Editing a nanobody against gentisate 1,2-dioxygenase

The nanobody covers a patch of an actinomycete gentisate 1,2-dioxygenase that has two parts. One is a helix presenting small and nonpolar residues beside a glutamate. The other is a group of strands and loops carrying histidines, charged residues and a tryptophan. All structures and effects here come from comparing computed predictions, not from measurement.

The target sequence is MDFRRSEPENLQREHGLDLKLLHPWPGLATPFRGAWCVLRPGDVTDRHQHREQELFIAMSGRAEVVVGGDTHVLEAGDLALMPGSVDHHIQNPHEEDFSYYAIWWDGIMAGEYLAEERPA

The starting nanobody is QVQLQESGGGLVQAGGSLRLSCAASGRTSSIVSMGWFRQAPGTEREFVAAIGWISGVTYYADSVKGRFTISIDKAKNTVYLQMNSLKPEDTAVYYCAASDATHSIFGYYYWGQGTQVTVSS

In silico complex, binder last:
């Protein structure tokens, strides 16, 4: 088991939020990428369209996912699976931080994972 | 660091073909995928095609499927874009791009200077 402790003060500001990429992960290869993400009160992520599918795993607080003009509230414990190539963004109009994991993948990431040799 | 150099752009009549090349140099062992993007004046840069560096898995934008083919020669660190059945709408500057696992949330970190493709009617 590889263990990683949370580091909430060691985040980088990108795309309208604070985040830390999960990779590289020493000693493990994965068919996905991901980030620990924090939306501060008033934060709005950049609008995205990308081929990767993306899973949001809400950890604390609440925020709104905007997809095609529709708005959905995410609360702690909720999941949202974003299909690829759909415009979306997340906004936090609330008074507390919203934290979540974002996990994403596509056929290239899966193919590169399967093509690499790994210890049994 | 990875450096990318495109070549093969030019002027062609509608229905014609061009083949773009992109040579990668530097720390090419860090490359995960390579791709092509394009930008016409007054528009945002748009995705065209991508290929996985080891696996050869490909993606294409819907607007180019069946007409364009991306391929790679790993021995030469070079990616190609074969463009057939060209349309005036394909007129743009074409950029080669490369990604690694550590520099970007989505998409590509390394970019070439671009090569102009002009398709006349």
């Amino acid at each position: 088991m590889d263990f990683r402790r949370s580091e909430p003060e060691n985040l980088q500001r990108e795309h309208g939020l604070d985040l830390k990429l999960l990779h590289p992960w020493p000693g493990l290869a994965t068919p996905f990428r991901g980030a620990w993400c924090v939306l501060r009160p008033g934060d709005v992520t950049d609008r995205h369209q990308h081929r990767e599918q993306e899973l949001f795993i809400a950890m604390s607080g609440r925020a709104e996912v905007v997809v095609g003009g529709d708005t959905h509230v995410l609360e702690a414990g909720d999941l949202a699976l974003m299909p690829g190539s759909v415009d979306h963004h997340i906004q936090n109009p609330h008074e507390e931080d919203f934290s979540y994991y974002a996990i994403w993948w596509d056929g290239i990431m899966a193919g590169e994972y399967l093509a690499e040799e790994r210890p049994a | 660091q990875v450096q990318l150099q495109e070549s093969g752009g030019g002027l062609v009549q509608a229905g014609g073909s061009l083949r773009l090349s992109c040579a990668a140099s530097g720390r090419t062992s860090s490359i995960v995928s390579m791709g092509w993007f394009r930008q016409a004046p007054g528009t945002e840069r748009e995705f065209v095609a991508a290929i996985g560096w080891i696996s050869g898995v490909t993606y294409y934008a819907d607007s180019v499927k069946g007409r364009f083919t991306i391929s790679i020669d790993k021995a030469k660190n070079t990616v190609y874009l074969q463009m057939n059945s060209l349309k005036p709408e394909d007129t743009a500057v074409y950029y080669c791009a490369a990604s690694d696992a550590t520099h970007s949330i989505f998409g590509y970190y390394y970019w070439g200077q671009g090569t102009q493709v002009t398709v006349s009617s």

Residues are numbered sequentially along each chain, not by an antibody convention. Of the binder's three recognition loops, CDR1 and CDR2 meet the helix, while CDR3 reaches the strands and loops. Each mutant is made from, and compared with, the best design so far, called the parent sequence.

The first mutant combines S33→Y, Y59→V and F106→G. Binder S33 rests on target I108, Y59 on target R51, G107 and I108, and F106 on target H50, E52, E54 and W104. Basically, these edits push predicted binding sharply downward. No reliable pose emerges, and the removal of two aromatic contact surfaces is a plausible cause.

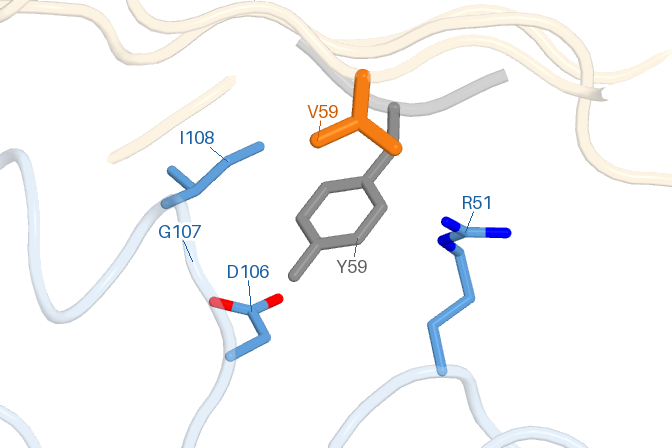
Y59→V is shown near target R51, G107 and I108, with the old side chain gray, the new one orange and target residues blue. Only one of the repeated predictions is pictured each time, with dashes for its possible hydrogen bonds; the text counts only contacts that most of the models share.

The next mutant carries S55→N, Y59→A and G107→Y. Binder S55 hydrogen-bonds to target E112, Y59 bonds to the backbone of target G107, and the binder's own G107 grazes target E52. If these edits are introduced, the predicted verdict for binding is severe impairment. The binder cannot be placed with confidence, perhaps because two CDR2 hydrogen-bonding groups change at once.

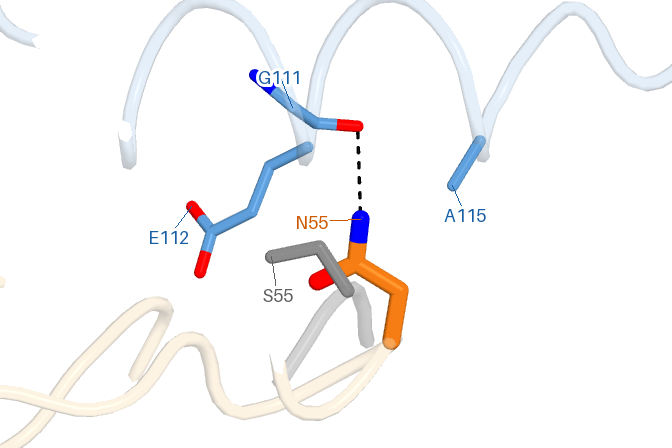
S55→N is shown beside target G111, E112 and A115.

S55→L and Y108→D replace two binder residues that hydrogen-bond to target E112 and R51, respectively. The thing to know about this pair is that it greatly weakens the modelled interaction. The new contacts are uncertain, but leucine has no hydroxyl to offer the glutamate, which may contribute.

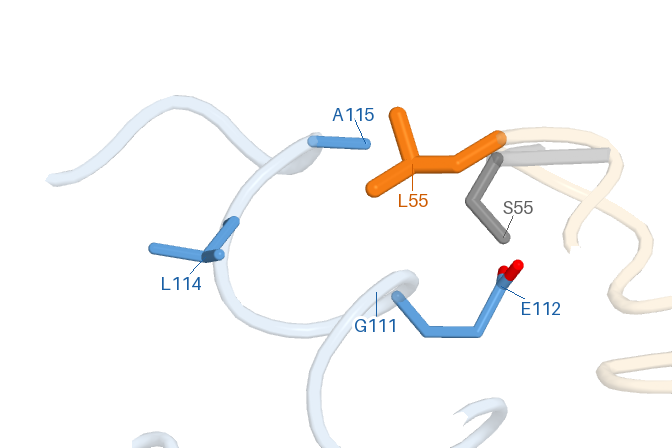
S55→L is overlaid on the parent pose near target G111, E112 and A115.

Another mutant joins A50→W, S55→N and F106→Y. Binder A50 only brushes target R51 and I108, while S55 holds the helix and F106 lies against target H50 and W104. Basically, the combination drives expected binding far downward. No dependable pose results. Tryptophan may be too bulky for the alanine's place, although its effect is not isolated.

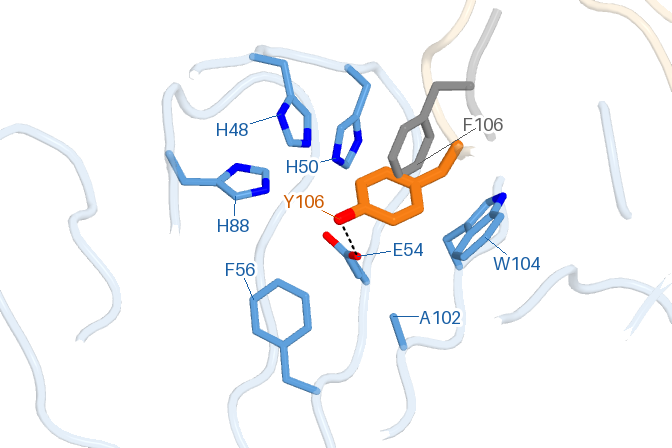
F106→Y is shown among target H48, H50, E54 and W104.

I54→N and V57→K alter binder residues along the helix, where I54 contacts target E112 and A115 and V57 contacts target G107 and I108. If both are introduced, the computed verdict is a large loss of binding. The pose becomes uncertain, possibly because polar side chains suit this largely nonpolar face poorly.

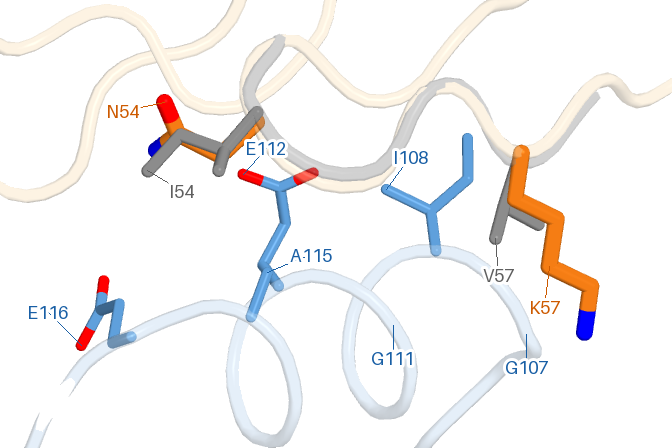
I54→N and V57→K are overlaid on the parent pose near target G107, I108, E112 and A115.

The next edits are I54→L, I105→M and F106→Y. Binder I54 sits on the helix, I105 touches target H15, L19 and W104, and F106 lies against target H50, E52, E54 and W104. The thing to know about this set is that it strengthens the predicted interaction. L54 keeps a backbone hydrogen bond to target E112 and reaches target E116, while M105 stays on target L19 and W104. Y106 adds a contact with target H48 and a hydrogen bond to target E54. These conservative edits probably preserve the packing while supplying a hydroxyl to a polar site. All three enter the parent sequence.

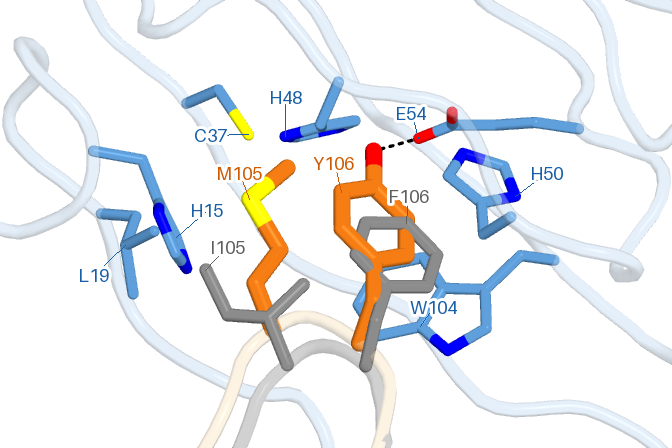
I105→M and F106→Y are shown with target L19, H48, H50, E54 and W104.

V32→F and S104→W enlarge two binder side chains. V32 touches target E112, and S104 skims target E14, H15, L21 and W104. Basically, the pair pushes modelled binding upward. F32 spreads over target I108, M109 and E112, and the binder's new W104 lies on target H23, P24 and R33. The added ring surface seems to outweigh the losses, as binder S33 leaves target I108 and M105 gives up target L19 and its backbone bond to target W104. Both edits are carried forward.

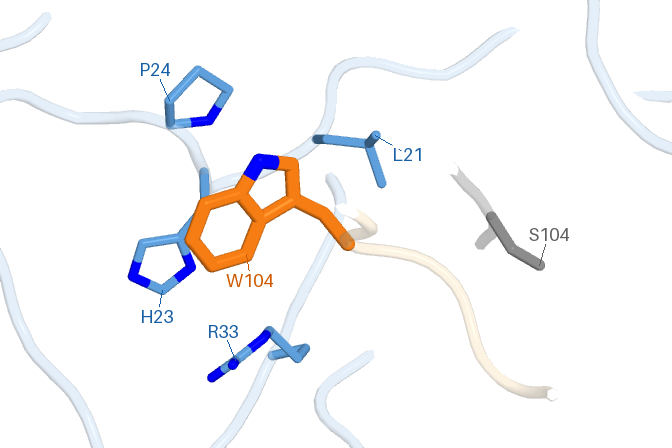
S104→W is shown near target H23, P24 and R33, with the old binder overlaid on the new pose.

S99→E, A101→K and Y109→D put charges at three CDR3 positions that have no steady target contact. If they are introduced, the predicted verdict for binding is improvement. Binder E99 forms salt bridges with target R33 and R51, whereas K101 just grazes target E116 and D109 finds no stable partner. The bridges are the likeliest benefit, apparently offsetting the nearby negative charge of target E52 and some lost packing by binder F32, L54 and Y59, but no edit is tested alone. All three join the parent sequence.

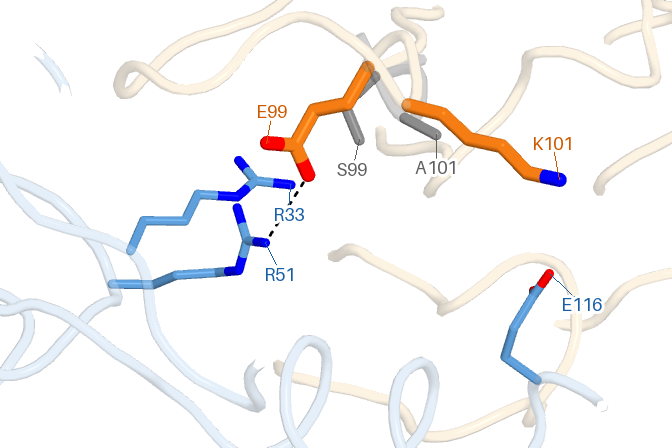
S99→E and A101→K are shown with target R33, R51 and E116.

The following mutant has F32→Y, A50→V and S55→D. Binder F32 now rests on target R33, M109 and E112, A50 brushes target I108, and S55 still bonds to target E112. The thing to know about these edits is that they are predicted to weaken the interaction severely. No trustworthy pose is found, though repulsion between the aspartate and target E112 is a reasonable suspect.

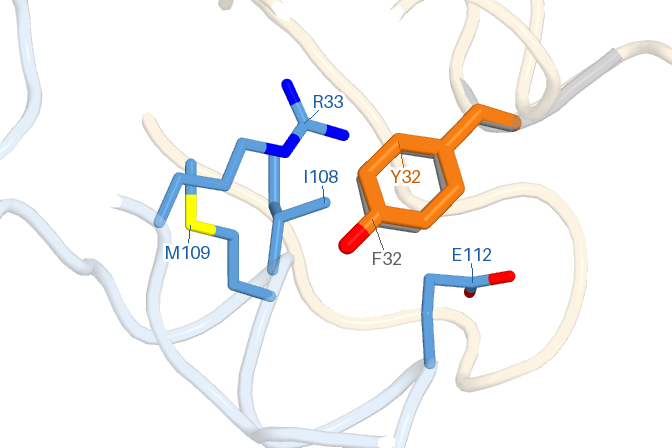
F32→Y is overlaid on the parent pose near target R33, M109 and E112.

S55→R and Y106→D replace the binder's serine at target G111 and E112 and its tyrosine, which now lies on target H48, H50 and W104. Basically, they push computed binding steeply downward. The binder has no convincing placement. Arginine complements the glutamate's charge but may not fit, and aspartate cannot supply a ring's packing.

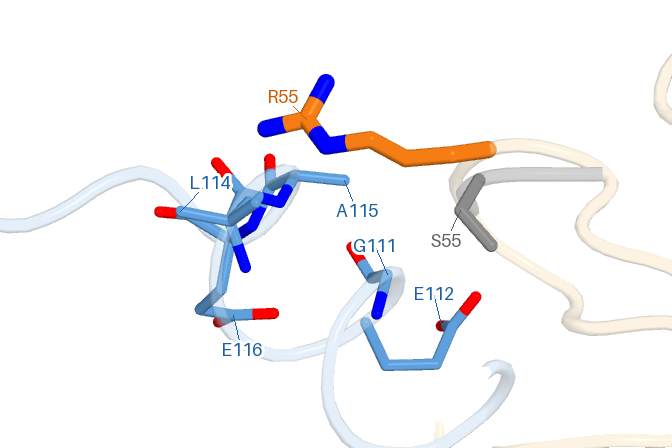
S55→R is overlaid on the parent pose near target G111, E112 and E116.

F32→I and Y106→R exchange two binder rings, one on target R33, M109 and E112 and the other on target H48, H50 and W104. If both are introduced, the expected verdict for binding is impairment. R106 gains a salt bridge with target E54, but I32 makes only glancing contact, E99 loses its bridge to target R51, and M105 leaves target W104. One new charge pair seems too little compensation.

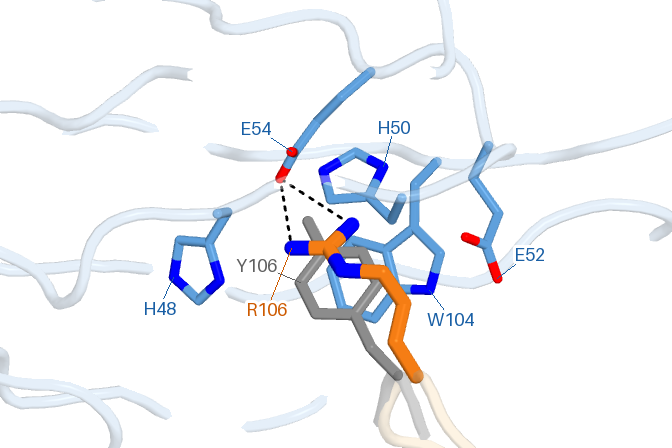
Y106→R is shown among target H50, E52, E54 and W104.

Y59→W and Y108→R both concern target R51. Binder Y59 leans on it while now hydrogen-bonding to target S85, and Y108 bonds to it directly. The thing to know about this mutant is that its modelled interaction is much weaker. W59 still touches target R51, but both hydrogen bonds vanish, as does the bridge from binder E99 to target R33. R108 has no steady contact, perhaps because two arginines repel.

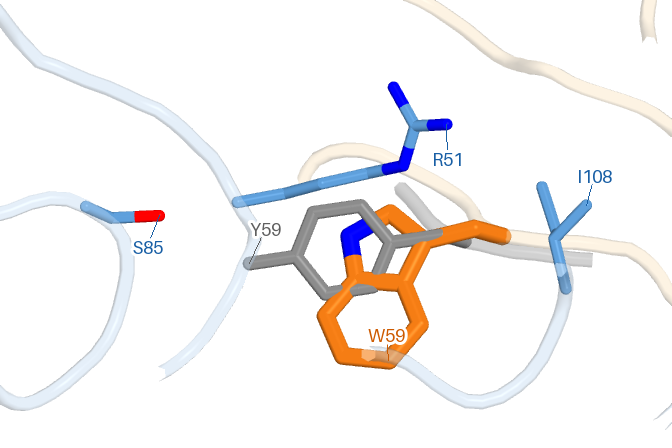
Y59→W is shown with target R51, S85 and I108.

Next come G52→L, Y59→K and K101→Q. Binder G52 lightly touches target I108 and E112, Y59 contacts target R51 and S85, and K101 grazes target E116. Basically, the edits push predicted binding far downward. The pose shifts, bringing L52 onto target P31 and M109 and Q101 onto target H23 and P24. K59 bridges to target D106 but sits near the like charge of target R51. Binder W53 and L54 lose their backbone bonds to target E112, which suggests that the new contacts cannot replace the original hold on the helix.

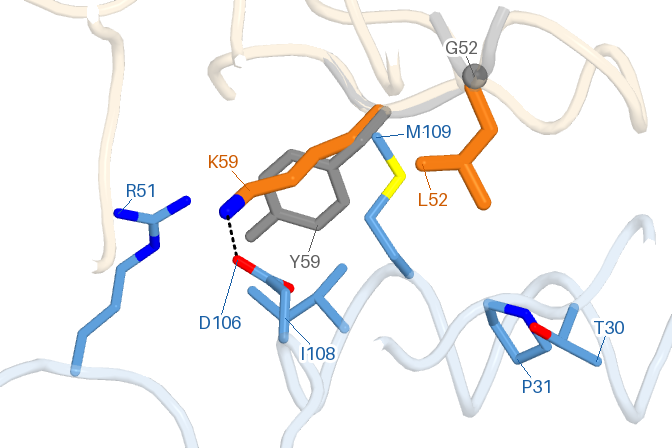
Y59→K and G52→L are shown near target P31, R51, D106 and M109, with the old binder overlaid on the new pose.

Another mutant carries S55→T, W104→A and Y106→F. Binder S55 bonds to target E112, binder W104 covers target H23, P24 and R33, and Y106 meets target H48, H50 and W104. If these edits are introduced, the computed verdict is weaker binding. T55 keeps the hydrogen bonds and F106 stays well packed, but A104 reaches only target L21 and H23. The lost tryptophan surface may matter, along with broken links from binder W53 to target E112 and from E99 to target R51.

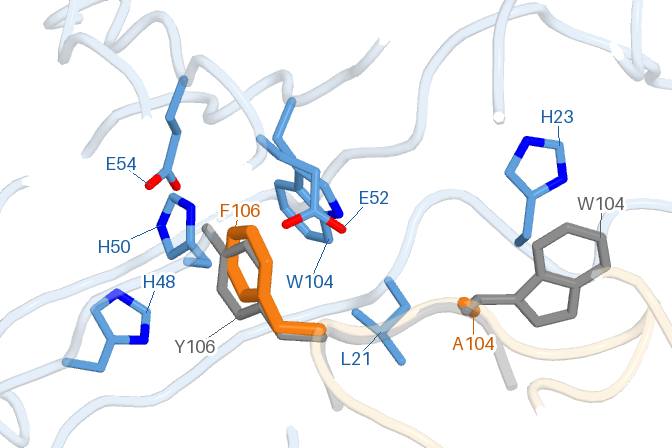
Y106→F and W104→A are shown with target L21, H23, H48, H50 and W104.

L54→N, S55→H and V57→F change the binder's CDR2. L54 and S55 both bond to target E112, and V57 rests on target G107 and I108. The thing to know about this trio is that it weakens the predicted interaction. H55 keeps its bonds and F57 moves to target G111, E112 and A115, but N54 scarcely reaches the helix. Binder positions 53 and 54 both lose their backbone bonds to target E112, a likely source of the decline.

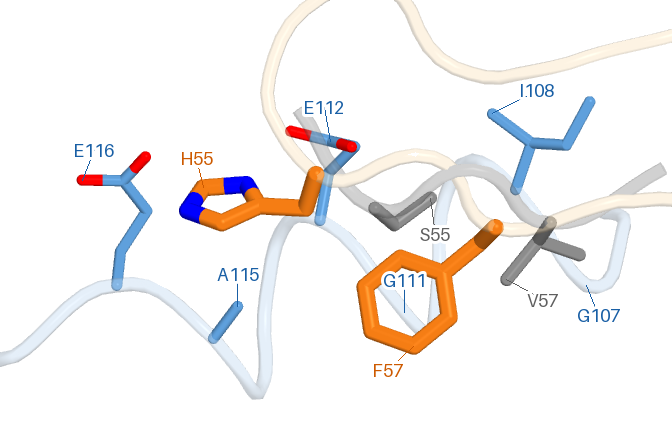
S55→H and V57→F are shown along target G107, I108, G111, E112 and A115.

G52→T, L54→F and Y59→W add bulk to the same loop. Binder G52 brushes target I108 and E112, L54 contacts target E112 and E116, and Y59 meets target R51 and S85. Basically, this mutant sends expected binding sharply downward. Crowding is possible, but without a reliable pose the contacts cannot explain the result.

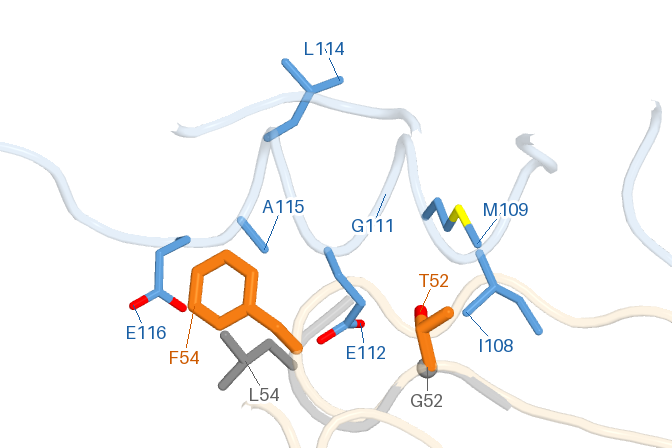
L54→F and G52→T are overlaid on the parent pose near target I108, E112 and E116.

The best design therefore carries V32→F, I54→L, S99→E, A101→K, S104→W, I105→M, F106→Y and Y109→D. It is predicted to bind far better than the starting nanobody, and its interface is modelled with moderate confidence.

Its sequence is QVQLQESGGGLVQAGGSLRLSCAASGRTSSIFSMGWFRQAPGTEREFVAAIGWLSGVTYYADSVKGRFTISIDKAKNTVYLQMNSLKPEDTAVYYCAAEDKTHWMYGYDYWGQGTQVTVSS

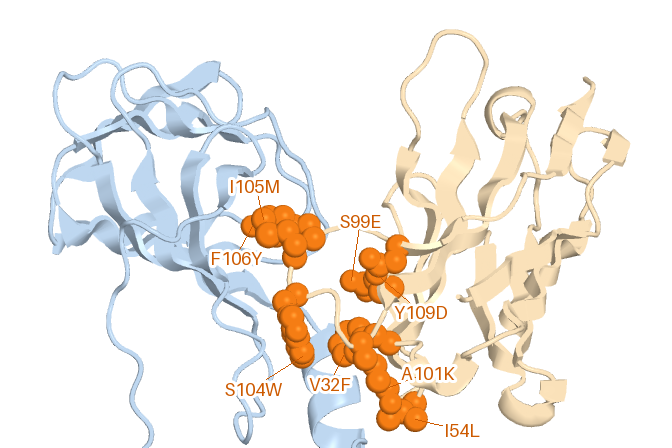
The whole complex is shown with the target pale blue, the binder pale orange and side chains that differ from the start as orange spheres.

At the helix, the predictions favor backbone hydrogen bonds from binder positions 53 to 55 to target E112, with serine at 55, aliphatic side chains at 54 and 57, and phenylalanine nearby at 32. Across the strands and loops, they favor glutamate at binder position 99 between target R33 and R51, and tyrosines at 59 and 108 around target R51. They also favor tryptophan at binder position 104 over target H23 and P24, followed by a nonpolar residue at 105 and an aromatic ring at 106 against target W104. Because the edits come in groups, individual preferences remain inferences. Within that limit, the predictions argue against enlarging binder A50 or G52, replacing S55, Y59 or Y108, and removing the rings at 32, 104 or 106.